A binder for this site on the HNH endonuclease from Caloramator has to cover exposed leucine, methionine and phenylalanine side chains while accommodating the acidic residues beside them. Nonpolar surface favors burial, whereas a carboxylate that loses its water needs a polar partner in return. The binder here is a nanobody, and both chains are numbered sequentially as shown, with no antibody numbering scheme. All structures and binding effects are computed, not measured.

Target sequence: MFIDPKFKIALKCKECGKFKVFDIDLFKEKLGSFHCDCKNNILNYGIKGANIILEADCVFCNKKHRLKFKVRDIIEKPLKIINCPFTDFEIIFAGKNNSVDDIISKYESDMIELLKLLGFDIQVNLRRF

Starting nanobody: QVQLVETGGGLVQAGGSLRLSCAASGNNVYILPAGWFRQAPGKQRELVAAITEGGRTNYADSVKGRFTISRDNTKGSVYLQMNSLKPEDTAVYYCAAHLQARGRPASTYWGRGTQVTVSS

Here is the predicted structure of the unmutated complex.
Amino acid sequence: MFIDPKFKIALKCKECGKFKVFDIDLFKEKLGSFHCDCKNNILNYGIKGANIILEADCVFCNKKHRLKFKVRDIIEKPLKIINCPFTDFEIIFAGKNNSVDDIISKYESDMIELLKLLGFDIQVNLRRF
Amino acid sequence: QVQLVETGGGLVQAGGSLRLSCAASGNNVYILPAGWFRQAPGKQRELVAAITEGGRTNYADSVKGRFTISRDNTKGSVYLQMNSLKPEDTAVYYCAAHLQARGRPASTYWGRGTQVTVSS
């Protein structure tokens, strides 16, 4: 096999504020729905031809976005960052190997230190599905 | 270019009230967890109050029931309402927050502080 159809995708749940990371295998499932531990549905995806359609709630603008990308642009690149169309903040991180885990770690490293100073202990949930 | 700016400090008599504000400067900046710290002369910096982006709060025991932290996500601001002020509340008050700016990883910022002086 020359193309690996597996990748990770991460985004924040707008209800609880935690990053959630999901594994996707396009050879197994052409459709999927992902929920936070708080049971909120935070991401849906579907394959239509050579395209993937993502539907996600945005923590920054509070709107649901339907976003379309070529499948090859996600599975053939180490990392793809997807922005909110209204605020241009980065909302969805998709990629191979550890690239999603690494970028989430950078986003949250300073947050974890601040949360300790603020008297909150927070577990980073980068591996939950 | 991104800064946290504290306002609302000043001189007030014991038993009085002040409202501190902390605002992120710049366009398209979103405040994540935030808090207020204070440092009195000759003392270590201490936590006063904290709030998460979802509204969960934490207070130092010395201010519980007197101080209230709140946030306005649409204005990008965090507030500290200080009631029943005492001379021991005299300090420089600092805002700290984790800020998300366009095209950058989120990072922690500290304001320069605002003086609060409570006279007897």

In the starting model, the nanobody's CDR2 and framework residues F37 and L47 cover target L117, L118 and F120. CDR1 meets target F60, F89, M111 and L115. CDR3 runs from the target loop containing D88 and F89 to the helical stretch containing Y107, D110, M111 and L114. Each variant is built on the current lead and compared with it.

## Variant 1: H98Y+A106L

H98Y+A106L, both in CDR3, gives a predicted gain. Binder H98 packs against target D110 and M111; tyrosine keeps those contacts and adds a hydrogen bond to the backbone of target Y107. At position 106, alanine only grazes Y107, while the longer leucine packs against it. Either substitution could account for the gain, and both are carried forward in the current lead.

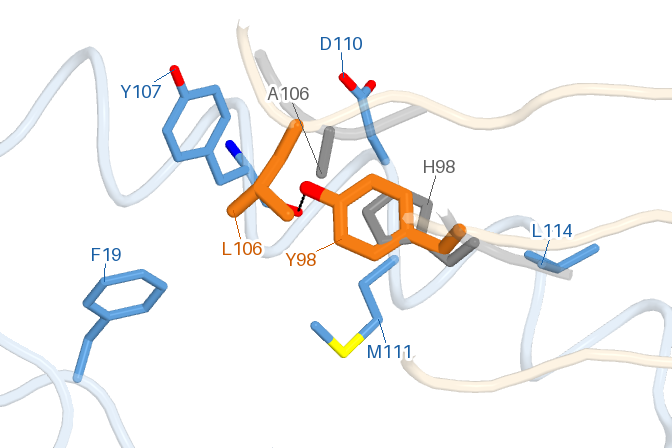
H98Y+A106L near target Y107, D110 and M111, with old side chains in gray, new ones in orange and target residues in blue. Throughout, dashed lines are the polar contacts of just the one model drawn; the discussion ignores those that don't recur across predictions.

## Variant 2: I51P+Y98S

With I51P+Y98S, predicted affinity decreases sharply. The complex cannot be modelled with confidence, so the new contacts are unknown. Serine lacks the ring that binder Y98 lays against target D110 and M111. I51 in CDR2 hardly meets target F120, but proline there could distort the strand. The two effects cannot be separated.

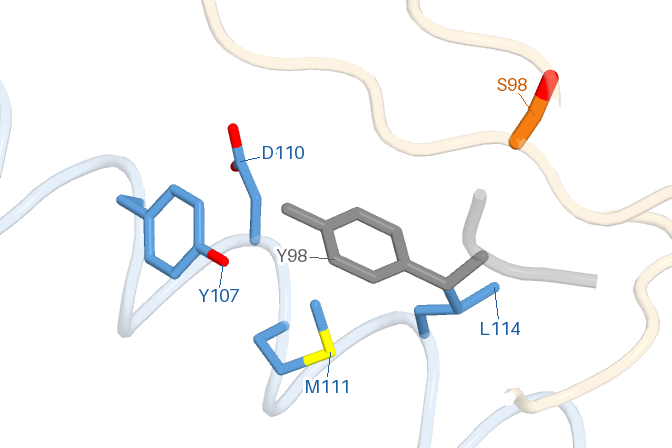
Y98S with target Y107, D110, M111 and L114.

## Variant 3: P105G

P105G in CDR3 is predicted to be beneficial. The proline packs against target Y107, whereas glycine makes only glancing contact with Y107 and E90, and binder Q100 now packs against E90. Since the position itself loses packing, the benefit may come from a backbone that is freer to settle against the target. G105 joins the current lead.

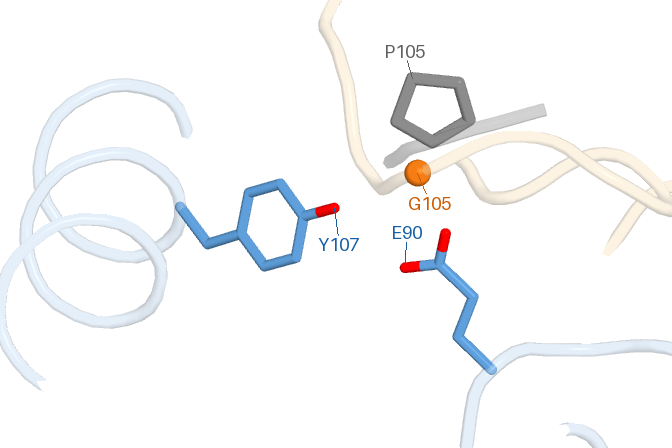
P105G beside target E90 and Y107.

## Variant 4: Y98W

Y98W produces a large predicted loss. Tryptophan still packs against target D110 and M111 and also reaches L114, while binder E53 forms a salt bridge with target K12. The hydrogen bond to the Y107 backbone disappears, however. This suggests that the tyrosine's shape and hydroxyl matter more than extra aromatic surface.

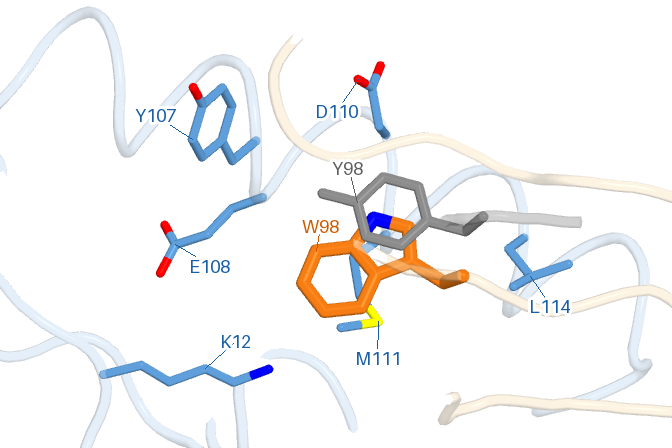
Y98W among target Y107, D110, M111 and L114.

## Variant 5: G103R+T108H

Predicted binding is strongly reduced by G103R+T108H in CDR3. Arginine turns a marginal contact with target D88 into a salt bridge. Histidine keeps the threonine's packing on target L114, adds E113 and hydrogen bonds to D110. Elsewhere, binder Q100 gains target F60, but Y30 loses F89 and R102 loses its packing on D88. The new polar contacts may come at the expense of the existing fit, though neither substitution can be singled out.

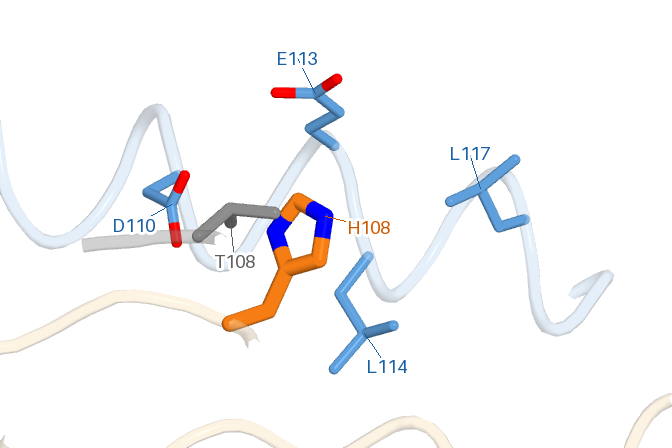
T108H with target D110, E113, L114 and L117.

## Variant 6: G105Y

G105Y is predicted to be strongly deleterious. Where glycine makes little contact, tyrosine packs against target F19, F93, Y107 and M111. The surrounding loop changes partners: binder G103 and R104 engage target E90, Q100 leaves it, and R102 no longer packs on D88 or F89. The ring seems to find nonpolar surface only by displacing the rest of CDR3.

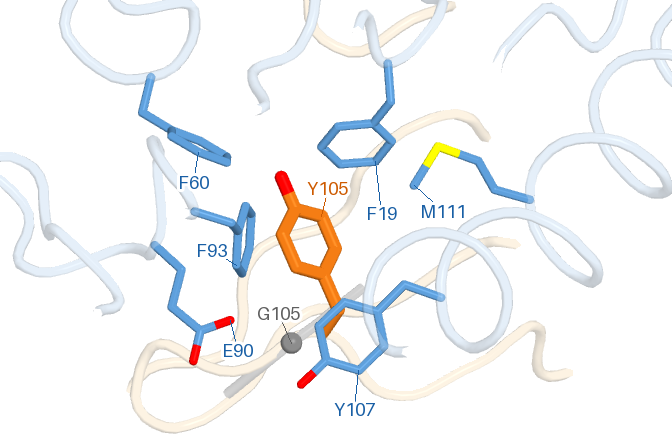
G105Y with target F19, E90, F93, Y107 and M111.

## Variant 7: A97V

Predicted affinity decreases with A97V, at the base of CDR3. Alanine and valine both just brush target L114, so the added bulk buys no direct packing. Binder N28 gains contact with target F89, and Q100 loses E90. These small changes do not clearly explain the result.

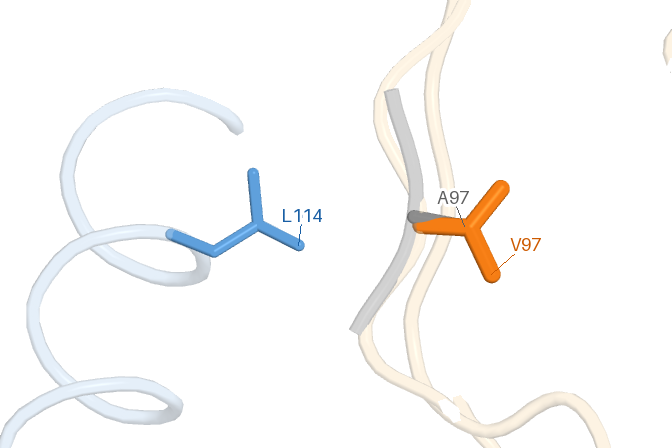
A97V near target L114.

## Variant 8: R102G+L106S

R102G+L106S brings a large predicted loss. Binder R102 hydrogen bonds to the backbone of target T87 and packs on D88 and F89, while L106 packs on F19 and Y107. Glycine and serine keep only faint contacts, and binder L32 picks up target M111. CDR3 thus gives up both a polar and a hydrophobic attachment, and the cost of each alone is unknown.

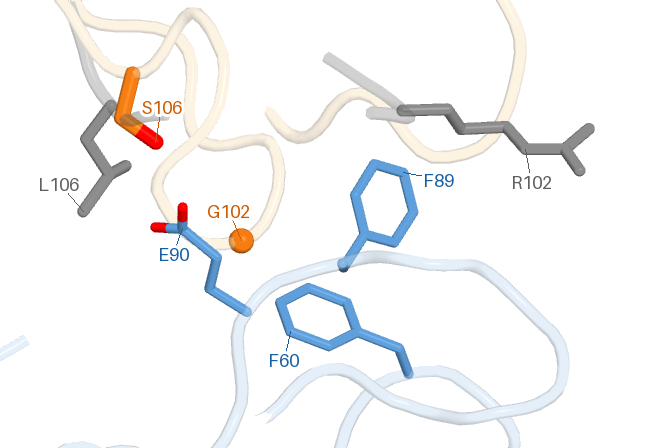
R102G+L106S near target F60, F89 and E90, with the old binder superposed on the new pose.

## Variant 9: Y98A

Y98A reduces predicted binding. Alanine packs on target L114 in place of the tyrosine's contacts with Y107, D110 and M111, and the nanobody shifts. Binder L32, P33 and N58 find new contacts with target F89, L114 and the G119 backbone, respectively, while R102 loses its packing on D88 and F89 and T108 loses L114. The tyrosine appears to help set the orientation of the whole binder.

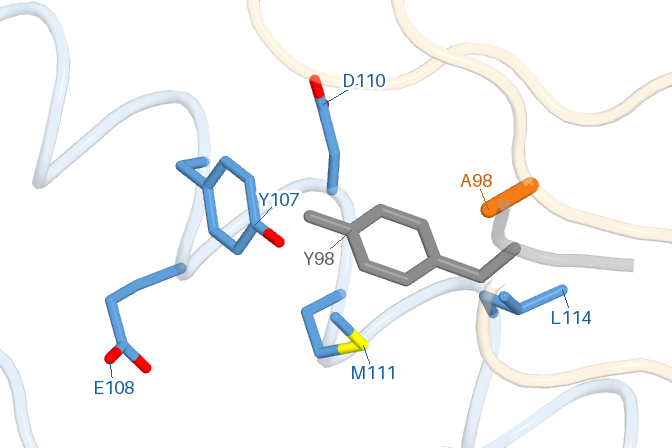
Y98A with target Y107, D110, M111 and L114.

## Variant 10: Y98T

For Y98T, predicted affinity decreases steeply, and no reliable binding mode emerges. Threonine has a hydroxyl, but is probably too short to reach the target Y107 backbone or to cover D110 and M111 as tyrosine does. Why it fares worse than alanine is not evident.

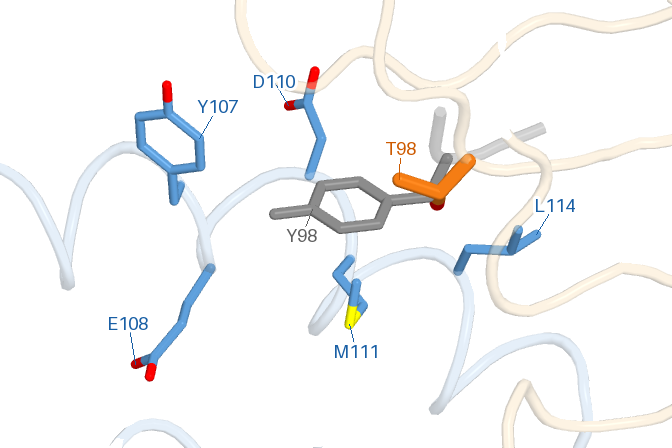
Y98T alongside target Y107, D110, M111 and L114.

## Variant 11: Y98E+T108V

Y98E+T108V is predicted to be highly deleterious, leaving the binder's placement uncertain. Glutamate would replace the ring with a negative charge next to target D110. Valine resembles binder T108, which packs on target L114, in shape but lacks its hydroxyl. The other results at position 98 make glutamate the likelier cause, although T108V is not tested alone.

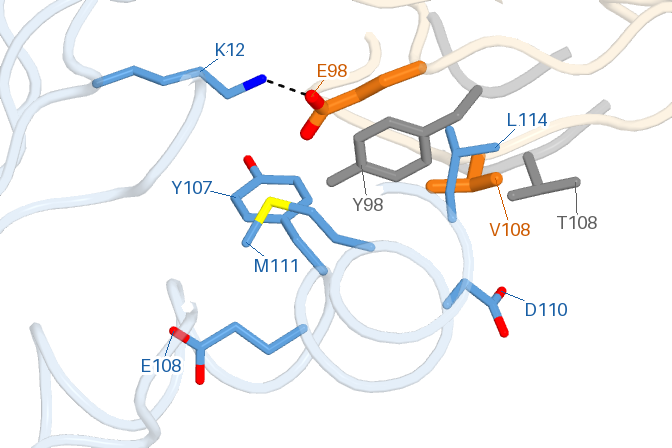
Y98E+T108V with target Y107, D110, M111 and L114.

## Variant 12: G103K

G103K leaves predicted binding essentially unchanged. Like glycine, lysine only skims target D88, and it forms no salt bridge. This CDR3 position evidently has room for a long, positive side chain, which probably stays in solvent. The current lead keeps G103.

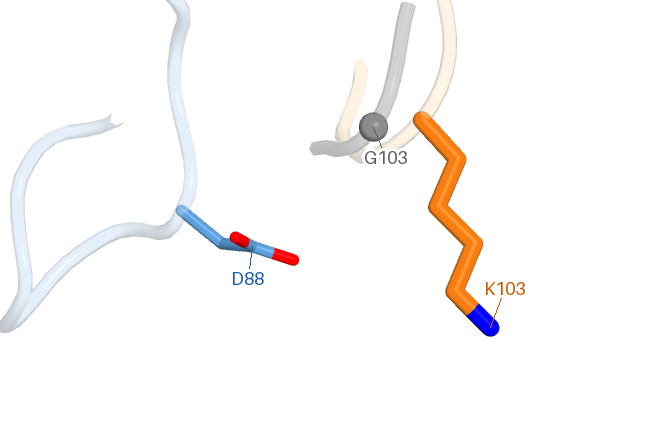
G103K near target D88.

## Variant 13: Y30R+A34K

A large predicted loss follows Y30R+A34K in CDR1, with no dependable model of the complex. Binder Y30 packs against target F60 and F89, and A34 lies at the edge of L118. Both substitutions bring positive charge to nonpolar surface, and the first also removes an aromatic contact. Either could be responsible.

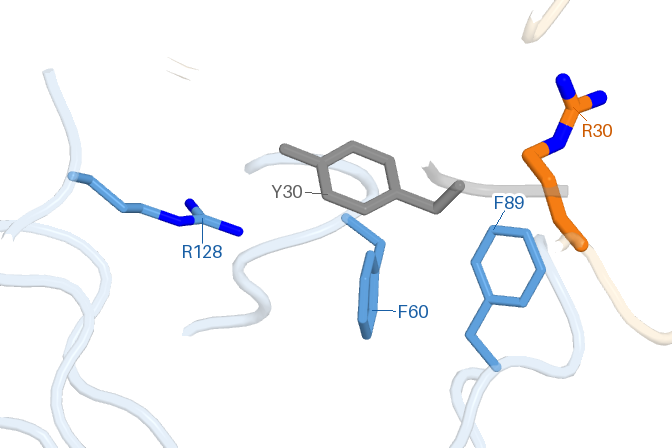
Y30R with target F60, F89 and R128, shown with the variant superposed on the earlier design's pose.

## Variant 14: A50E

A50E in CDR2 greatly reduces predicted binding, and the nanobody finds no well-defined position. The alanine's methyl group sits against target L118 and F120. Glutamate would likely crowd this spot and bury a carboxylate among side chains that cannot compensate for its lost water.

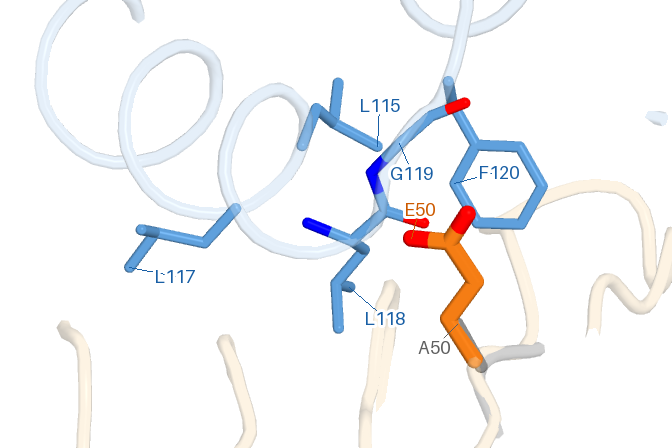
A50E near target L115, L118 and F120, with the variant superposed on the earlier design's pose.

## Variant 15: T52Y+G105W

Predicted affinity decreases markedly with T52Y+G105W. In CDR2, tyrosine extends the threonine's contact with target F120 to L115 and L118, and hydrogen bonds to the L118 backbone. Tryptophan packs on target E90, F93, I103 and Y107, and binder S107 hydrogen bonds to target D110. However, binder Q100, R102 and L106 lose their packing on E90, F89 and Y107, respectively. The resemblance to G105Y points to bulk at 105, leaving the effect of T52Y unresolved.

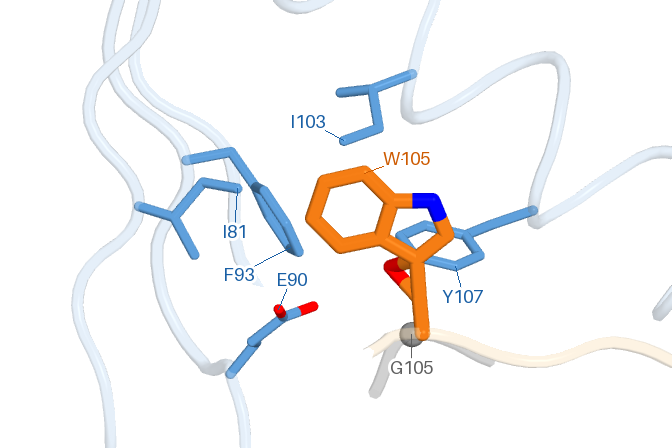
G105W with target E90, F93, I103 and Y107.

## Variant 16: G103D

G103D is predicted to be strongly deleterious. Glycine lies just within reach of target D88, whereas aspartate holds no stable target contact. Binder N28 and Q100 gain packing on target F89 and F60, respectively. Because lysine is tolerated here, repulsion from D88 is a more plausible explanation than the loss of glycine's flexibility.

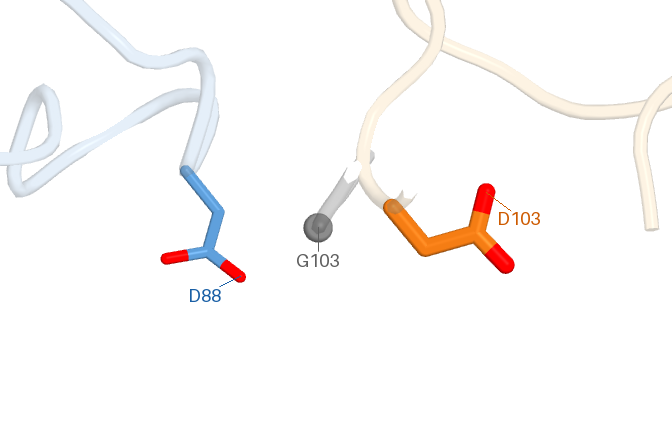
G103D near target D88.

## Variant 17: A101G

Predicted binding is much reduced by A101G in CDR3. Neither residue makes substantial target contact, yet the binder moves. Its Y98 loses the hydrogen bond to target Y107, Y30 leaves F89, and R102 stops packing on D88. New contacts from binder P33, R56 and N58 to target L114, N125 and G119, respectively, do not compensate. The alanine may serve mainly to hold the loop's shape.

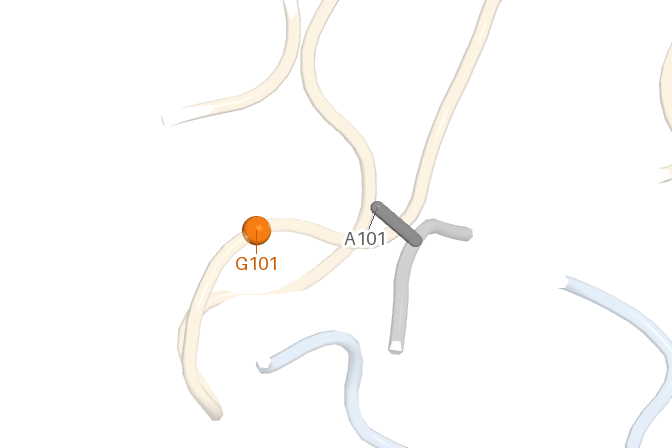
A101G, with the old binder superposed on the new pose and no target residue close enough to draw.

## Variant 18: P33V

P33V in CDR1 produces a large predicted gain. Proline packs on target L115, while valine also reaches L118 and F120. CDR2 now engages target L126 as well: binder T52 and E53 pack against it, and E53 forms a backbone-to-backbone hydrogen bond with it. The Q100 contact with target E90 is lost. Valine seems to fill the hydrophobic patch better, and removing proline may also ease the neighboring backbone. V33 is carried forward.

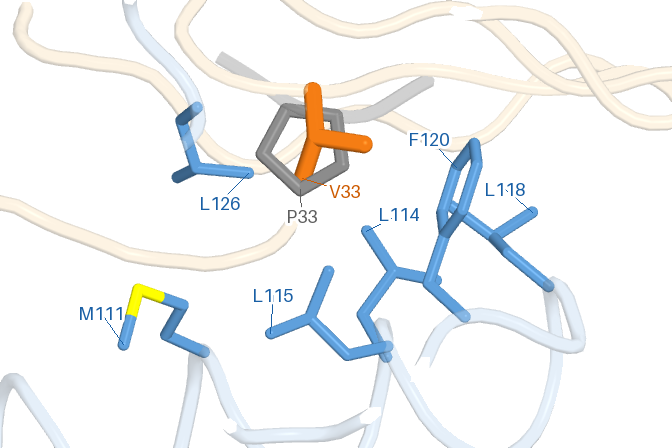
P33V with target L115, L118, F120 and L126.

## What the predictions favor

The best design carries P33V+H98Y+P105G+A106L. It shows a large predicted gain over the starting nanobody, and its interface is modelled with confidence.

Final nanobody: QVQLVETGGGLVQAGGSLRLSCAASGNNVYILVAGWFRQAPGKQRELVAAITEGGRTNYADSVKGRFTISRDNTKGSVYLQMNSLKPEDTAVYYCAAYLQARGRGLSTYWGRGTQVTVSS

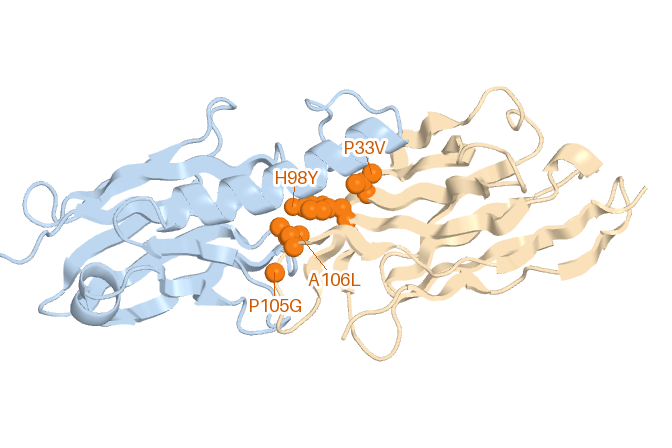
The final complex, with the target in pale blue, the binder in pale orange and side chains that differ from the start as orange spheres.

The predictions favor a close, nonpolar cover over target L115, L117, L118 and F120. Binder V33 and A50 supply compact side chains, with framework F37, L47 and W110 alongside. CDR2 extends this surface: N58 hydrogen bonds to the target L118 backbone, E53 and G54 pair with the L126 backbone, and E53 forms a salt bridge with R127.

Against target Y107, D110 and M111, tyrosine is the preferred residue at binder position 98, combining ring packing with a hydrogen bond to the target backbone. The best design also places leucine at 106 against target F19 and Y107, an aromatic ring at 30 against F60 and F89, and arginine at 102 against D88, although none of these three is tested alone. Within CDR3, the models prefer alanine at 97 and 101 and glycine at 105.

The changes to avoid are charge against the hydrophobic patch, an acidic residue at binder 103 near target D88, bulky rings at 105 and replacement of Y98. In these predictions, added contacts tend to help only when the rest of the interface stays seated.